User: The target is an F-box protein from Pyrus.

Target sequence: MSSGVFILLWSRPTTPLESPIKWRMPPSGRLKINFNGAWCRDSQVGGLGVVVRDDKGFFVAATCMNFQDILSPLQAEAMAARACSSWADSRGFRNFFLEGDSLQIEMALRDASTNTSSIGQLVEDTKSILGAITKELCTHVRGQANTVAHRLARFSLNVGSQCEWSDQPPSFIIDLLIEDTM

Starting binder: MEKKLFKKLAKKFLELLKKFAKKTKNSKEAPQIKRMLQLLKRIIKAAGDADDETFEKRIRILQYFFLFLKEFQEEVDKDKKSKKKKKDKKK

Expert: All structures and binding effects here are computational predictions, not measurements.

User: Is p.Gln32Ile/p.Gln63Phe in the binder good or bad for binding?

Expert: Neither, by prediction. Position 32 in helix 2 loses its hydrogen bond to target Ser171 and only grazes Asp175, while position 63 in helix 3 goes from brushing target Phe58 to packing against it. These effects may cancel. The starting binder remains the parent sequence.

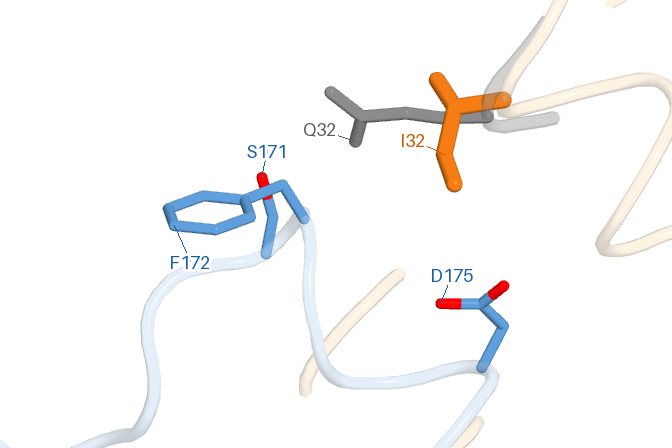
Close-up of p.Gln32Ile, with the old side chain gray, the new one orange, and target Ser171, Phe172 and Asp175 blue. Throughout, dashed lines are the polar contacts of just the one model drawn; the discussion ignores those that don't recur across predictions.

User: Is the p.Arg42Lys variant worse at binding than the parent sequence?

Expert: No, they are predicted to be comparable, so Arg42 stays. In helix 2, it forms a salt bridge with target Glu179, whereas lysine rests against target Met182. That bridge appears dispensable, at least with the positive charge preserved.

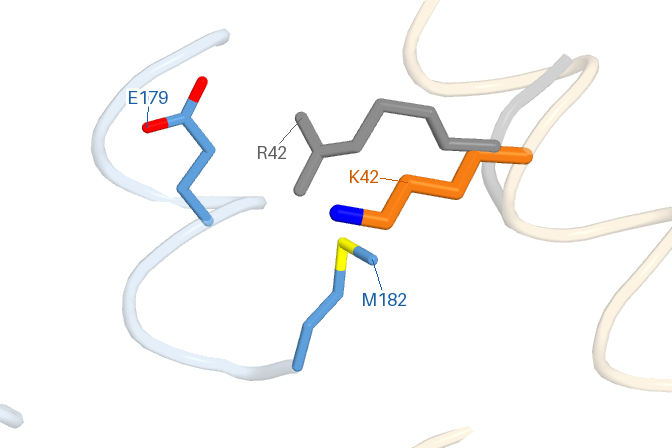
Close-up of p.Arg42Lys with target Glu179 and Met182.

User: Should p.Gln63Asn/p.Phe65Asn be avoided?

Expert: Yes, predicted binding drops sharply. Asn63 has no lasting target contact. Phe65 packs against target Ile178, but Asn65 meets Ser171 and Ile174 instead as the binder shifts. Losing a hydrophobic contact is a plausible cause, though neither substitution is tested alone.

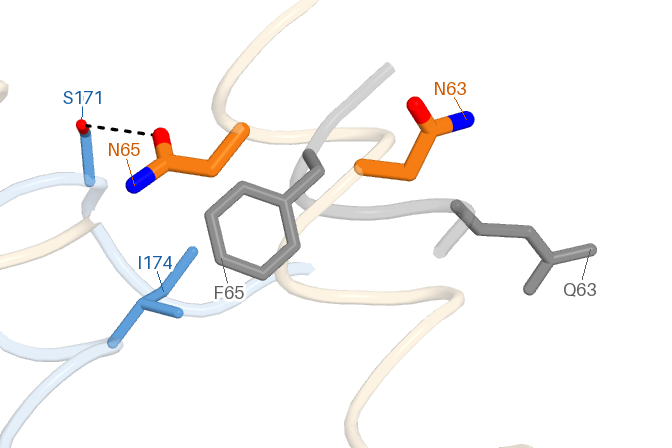
Close-up of p.Gln63Asn/p.Phe65Asn with target Ser171 and Ile174, the old binder overlaid on the new pose.

User: Would p.Gly48Ser count as affinity-maturing?

Expert: No, predicted affinity stays flat. Neither glycine nor serine in this binder loop makes steady contact with the target.

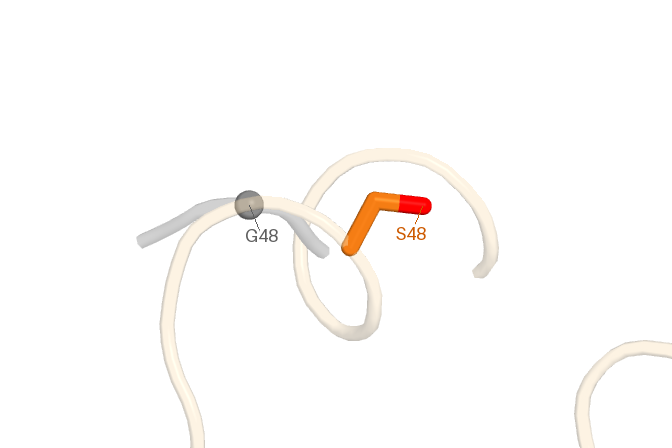
Close-up of p.Gly48Ser, with no target residue near enough to draw.

User: Is p.Tyr64Phe/p.Phe68His good or bad for binding?

Expert: Very bad, in the prediction. Tyr64 in helix 3 hydrogen-bonds to the target backbone at Gly57 and Phe59 and packs against Phe58, Ile174, Leu177 and Ile178. Phe64 lacks the hydroxyl and, in a shifted pose, lies against target Gln168, Pro169 and Ile174. The more polar His68 gains a hydrogen bond to target Ser171 but loses Phe68's contact with Ile174. Either substitution could be responsible.

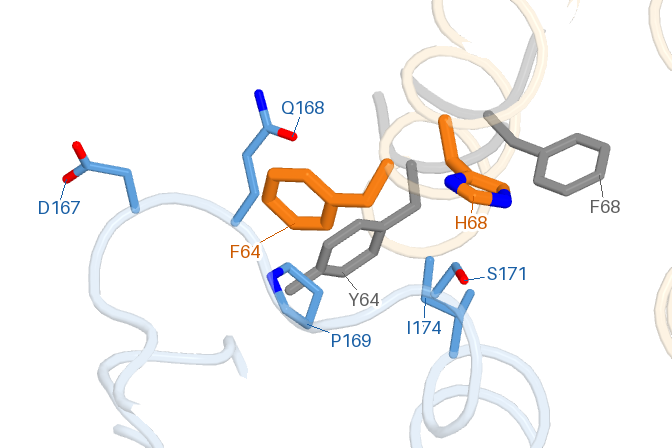
Close-up of p.Tyr64Phe/p.Phe68His with target Gln168, Pro169, Ser171 and Ile174, the old binder overlaid on the new pose.

User: Does p.Arg35Gln/p.Arg42Glu bind worse than the parent sequence?

Expert: Yes, it is predicted to be worse. Helix 2 loses both salt bridges, from Arg35 to target Asp175 and from Arg42 to target Glu179. Gln35 does hydrogen-bond to Glu179, but Glu42 only skims target Met182. Replacing two positive charges and adding a negative one probably suits this acidic stretch poorly.

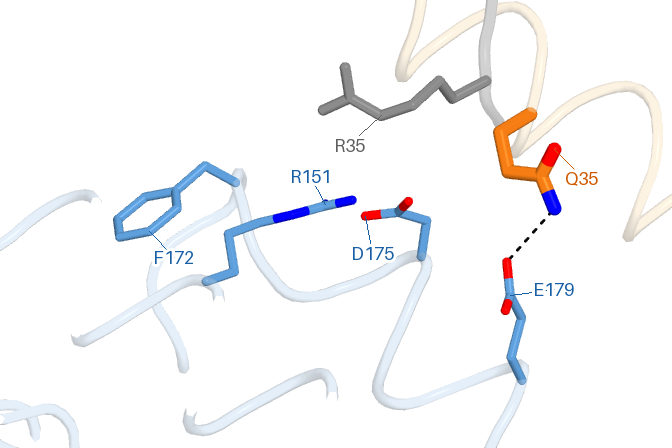
Close-up of p.Arg35Gln with target Arg151, Phe172, Asp175 and Glu179.

User: Should p.Leu39Met/p.Tyr64Leu be avoided?

Expert: Not necessarily; it is predicted to be neutral and is not carried forward. Met39 in helix 2 keeps target Asp175 and Ile178 and trades Glu179 for Met182. Leu64 loses the backbone hydrogen bonds but still packs against target Leu177 and Ile178. Those bonds therefore seem nonessential in this pairing, perhaps because hydrophobic packing persists.

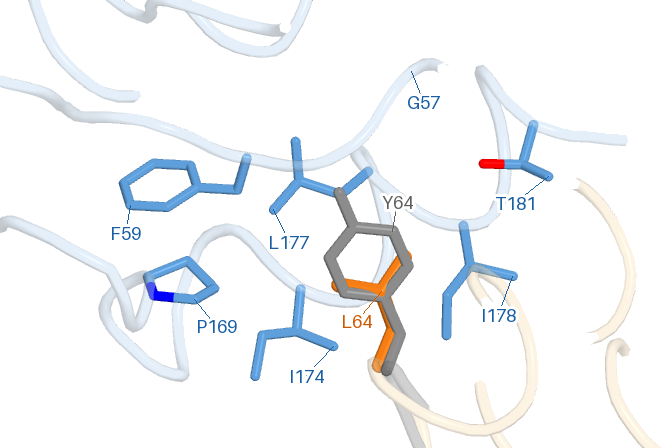
Close-up of p.Tyr64Leu with target Gly57, Phe59, Leu177 and Ile178.

User: Would p.Leu39Ala/p.Ile43Val mature affinity?

Expert: No, computed affinity is about level, and the parent sequence stands. Leu39 lies against target Asp175, Ile178 and Glu179, while alanine hardly reaches the surface. Val43, like isoleucine, contacts target Met182. Bulk at position 39 seems unnecessary.

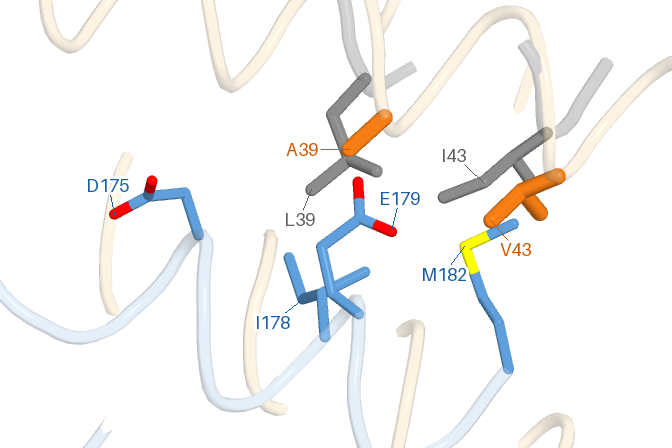
Close-up of p.Leu39Ala/p.Ile43Val with target Asp175, Ile178, Glu179 and Met182.

User: Is p.Arg60Ile good or bad for binding?

Expert: Good, by prediction, and this variant becomes the parent sequence. Both side chains pack from helix 3 against target Phe58 and Thr181, and binder Leu67 now also reaches target Pro169. A compact hydrophobic residue probably suits the Phe58 ring better than a flexible, charged one, and it removes a positive charge near target Lys56.

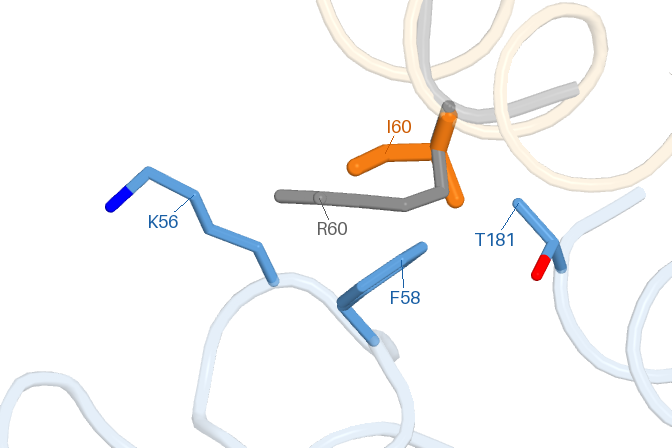
Close-up of p.Arg60Ile with target Lys56, Phe58 and Thr181.

User: Is p.Tyr64Asp a worse binder than this parent sequence?

Expert: Yes, it is predicted to be far worse. Aspartate loses tyrosine's backbone hydrogen bonds and its packing against target Phe58, Leu177 and Ile178, only grazing Ile174. Given the tolerated Leu64 variant, the likely problem is a short, charged side chain in a hydrophobic site.

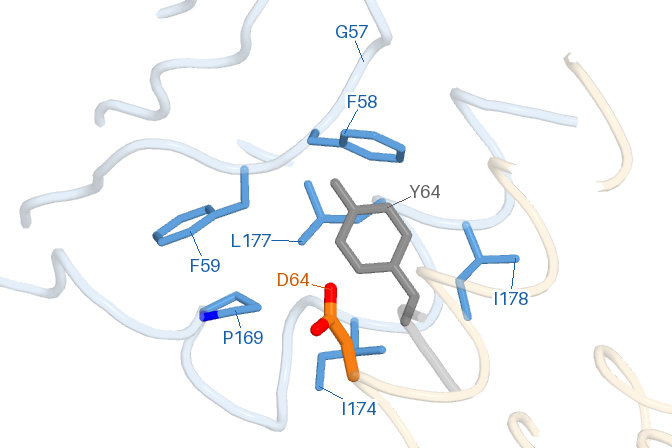
Close-up of p.Tyr64Asp with target Gly57, Phe58, Phe59, Leu177 and Ile178.

User: Should p.Met36Tyr be avoided?

Expert: Yes, modelled binding falls steeply. Met36 in helix 2 packs against target Asp175 and Ile178. Tyrosine keeps both, adds Ile174 and hydrogen-bonds to the target backbone, while binder Phe68 loses target Ser171. The contacts do not readily explain the drop, though the rigid ring may crowd the interface.

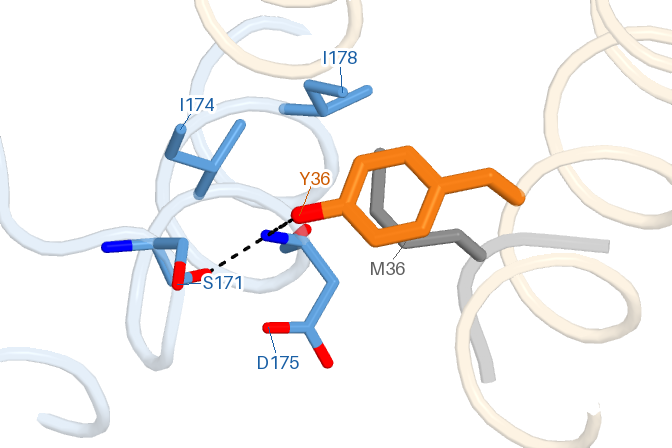
Close-up of p.Met36Tyr with target Ser171, Ile174, Asp175 and Ile178.

User: Would p.Leu39Ala/p.Leu67Ile be considered affinity-maturing?

Expert: Yes, predicted affinity improves, and both substitutions join Ile60 in the parent sequence. Ala39 again gives up most of leucine's packing. Ile67 in helix 3 keeps target Phe58, Gln168 and Pro169 and adds Ile174, while binder Gln32 gains a hydrogen bond to target Asp175. The branched isoleucine may fit this largely hydrophobic patch better, but neither substitution can be credited alone.

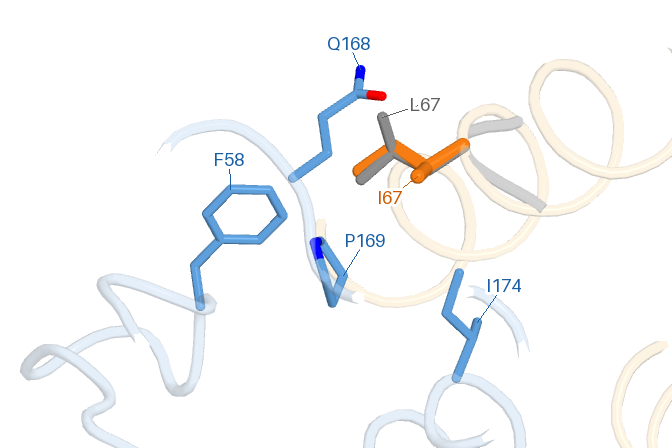
Close-up of p.Leu67Ile with target Phe58, Gln168, Pro169 and Ile174.

User: Is p.Lys91Gln good or bad for binding?

Expert: Neither, as modelled, so Lys91 stays. This C-terminal binder position has no persistent target contact with either side chain.

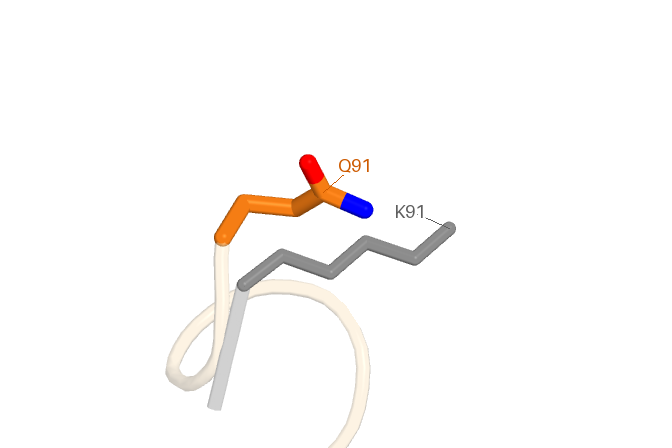
Close-up of p.Lys91Gln, with no target residue near enough to draw.

User: Is the p.Ile61Tyr variant worse than the parent sequence?

Expert: Yes, its predicted binding is much worse. Ile61 in helix 3 packs against target Ile178, Thr181 and Met182. Tyrosine loses Met182, while binder Ile60 loses Thr181 and binder Ile67 loses Phe58. The ring is probably too large to let its neighbors settle against the target.

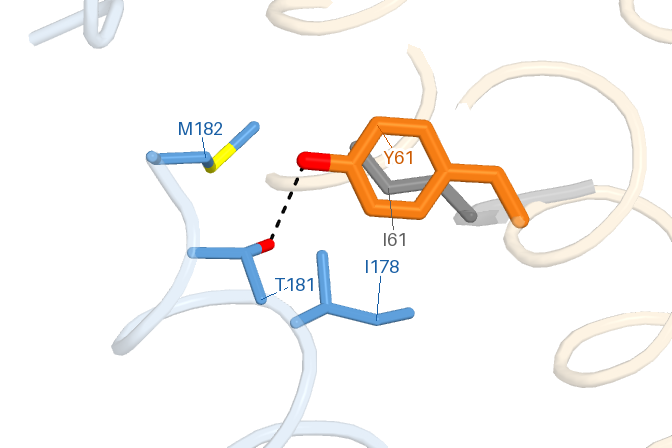
Close-up of p.Ile61Tyr with target Ile178, Thr181 and Met182.

User: Should p.Phe6Ala be avoided?

Expert: Not necessarily; it is computed to be neutral, and Phe6 is retained. Neither residue at this helix 1 position steadily touches the target.

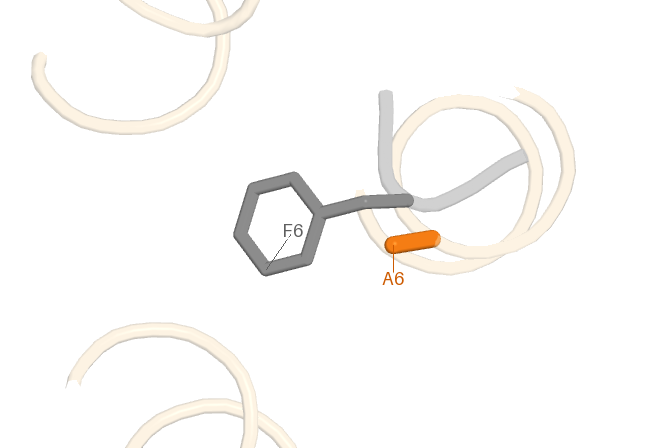
Close-up of p.Phe6Ala, with no target residue near enough to draw.

User: Would p.Lys89Met mature affinity?

Expert: No, expected affinity is about unchanged, so Lys89 stays. At the far end of helix 3, neither lysine nor methionine finds a steady partner on the target.

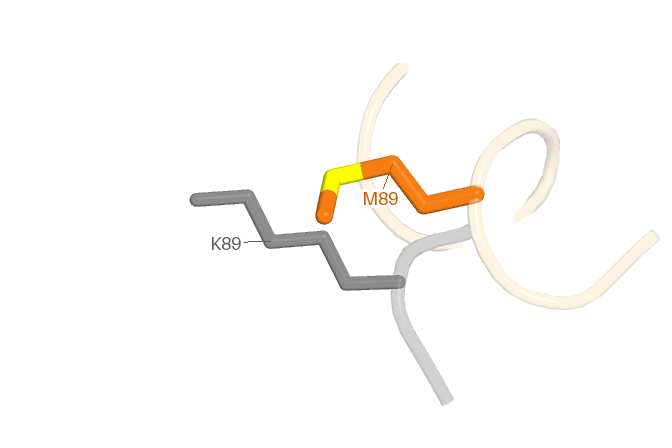
Close-up of p.Lys89Met, the old binder overlaid on the new pose, with no target residue near enough to draw.

User: Is p.Ile61Tyr/p.Lys89Met good or bad for binding?

Expert: Very bad, by prediction. Tyr61 now contacts target Phe58 and Ile178 and hydrogen-bonds to Thr181, but binder Ile60 and Ile67 again lose packing, and binder Tyr64 loses its bond to target Gly57. Met89 stays off the interface and is neutral alone, which points to Tyr61.

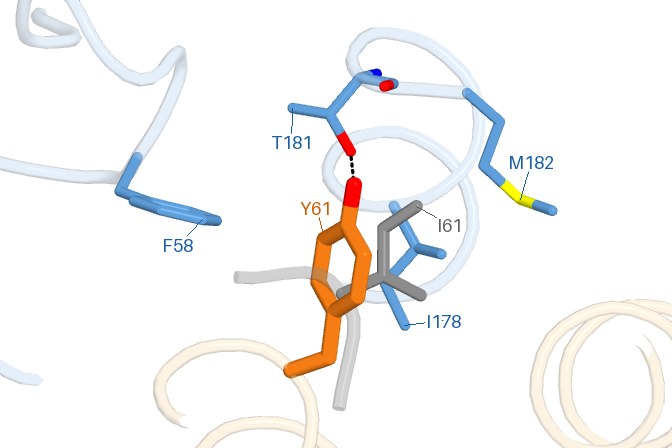
Close-up of p.Ile61Tyr with target Phe58, Ile178, Thr181 and Met182.

User: Does p.Ile60Gln/p.Ile61Tyr bind worse than the parent sequence?

Expert: Yes, far worse in the prediction. Of Ile60's target partners, Lys56, Phe58 and Thr181, glutamine keeps only Phe58. Tyr61 again hydrogen-bonds to target Thr181 and loses Met182, while binder Ile67 loses target Phe58 and Pro169. Gln60 does not rescue Tyr61, and its own effect is unclear.

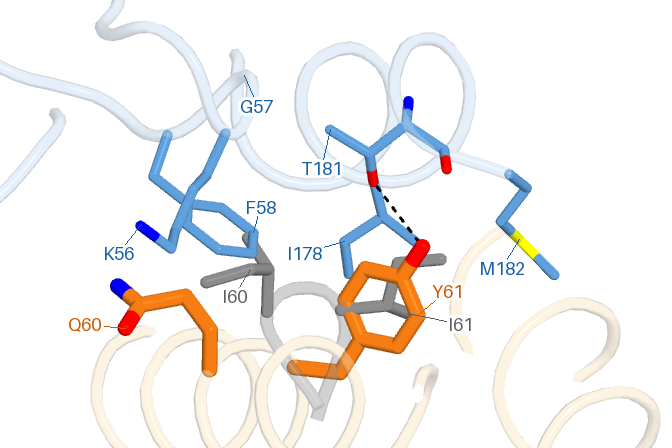
Close-up of p.Ile60Gln/p.Ile61Tyr with target Lys56, Phe58, Ile178, Thr181 and Met182.

User: Which design is best overall?

Expert: The one carrying p.Leu39Ala/p.Arg60Ile/p.Leu67Ile. It is predicted to bind better than the starting binder, with a confidently modelled interface.

Its sequence is: MEKKLFKKLAKKFLELLKKFAKKTKNSKEAPQIKRMLQALKRIIKAAGDADDETFEKRIIILQYFFIFLKEFQEEVDKDKKSKKKKKDKKK

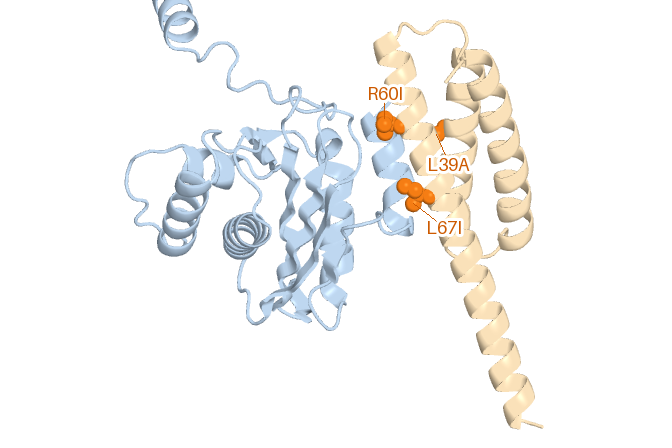
The whole final complex, with the target pale blue, the binder pale orange, and side chains that differ from the start as orange spheres.

User: What does this target want from a binder?

Expert: The predictions favor a hydrophobic face on helix 3, covering target Phe58, Pro169, Ile174, Leu177, Ile178 and Thr181. Binder positions 60 and 61 suit isoleucine, as does 67 alongside Ala39. Position 64 suits tyrosine, which combines packing with backbone hydrogen bonds, though leucine is tolerated alongside Met39. Phe65 and Phe68 are best kept, although the evidence comes only from paired substitutions.

On helix 2, the predictions favor methionine over tyrosine at 36 and positive residues at 35 and 42, facing target Asp175 and Glu179. Position 39 can be small, and the substitutions at binder positions 6, 48, 89 and 91 matter little.

They argue against tyrosine at 36 or 61, aspartate at 64, and stripping helix 2 of both arginines. A new hydrogen bond does not appear to make up for disturbed hydrophobic packing.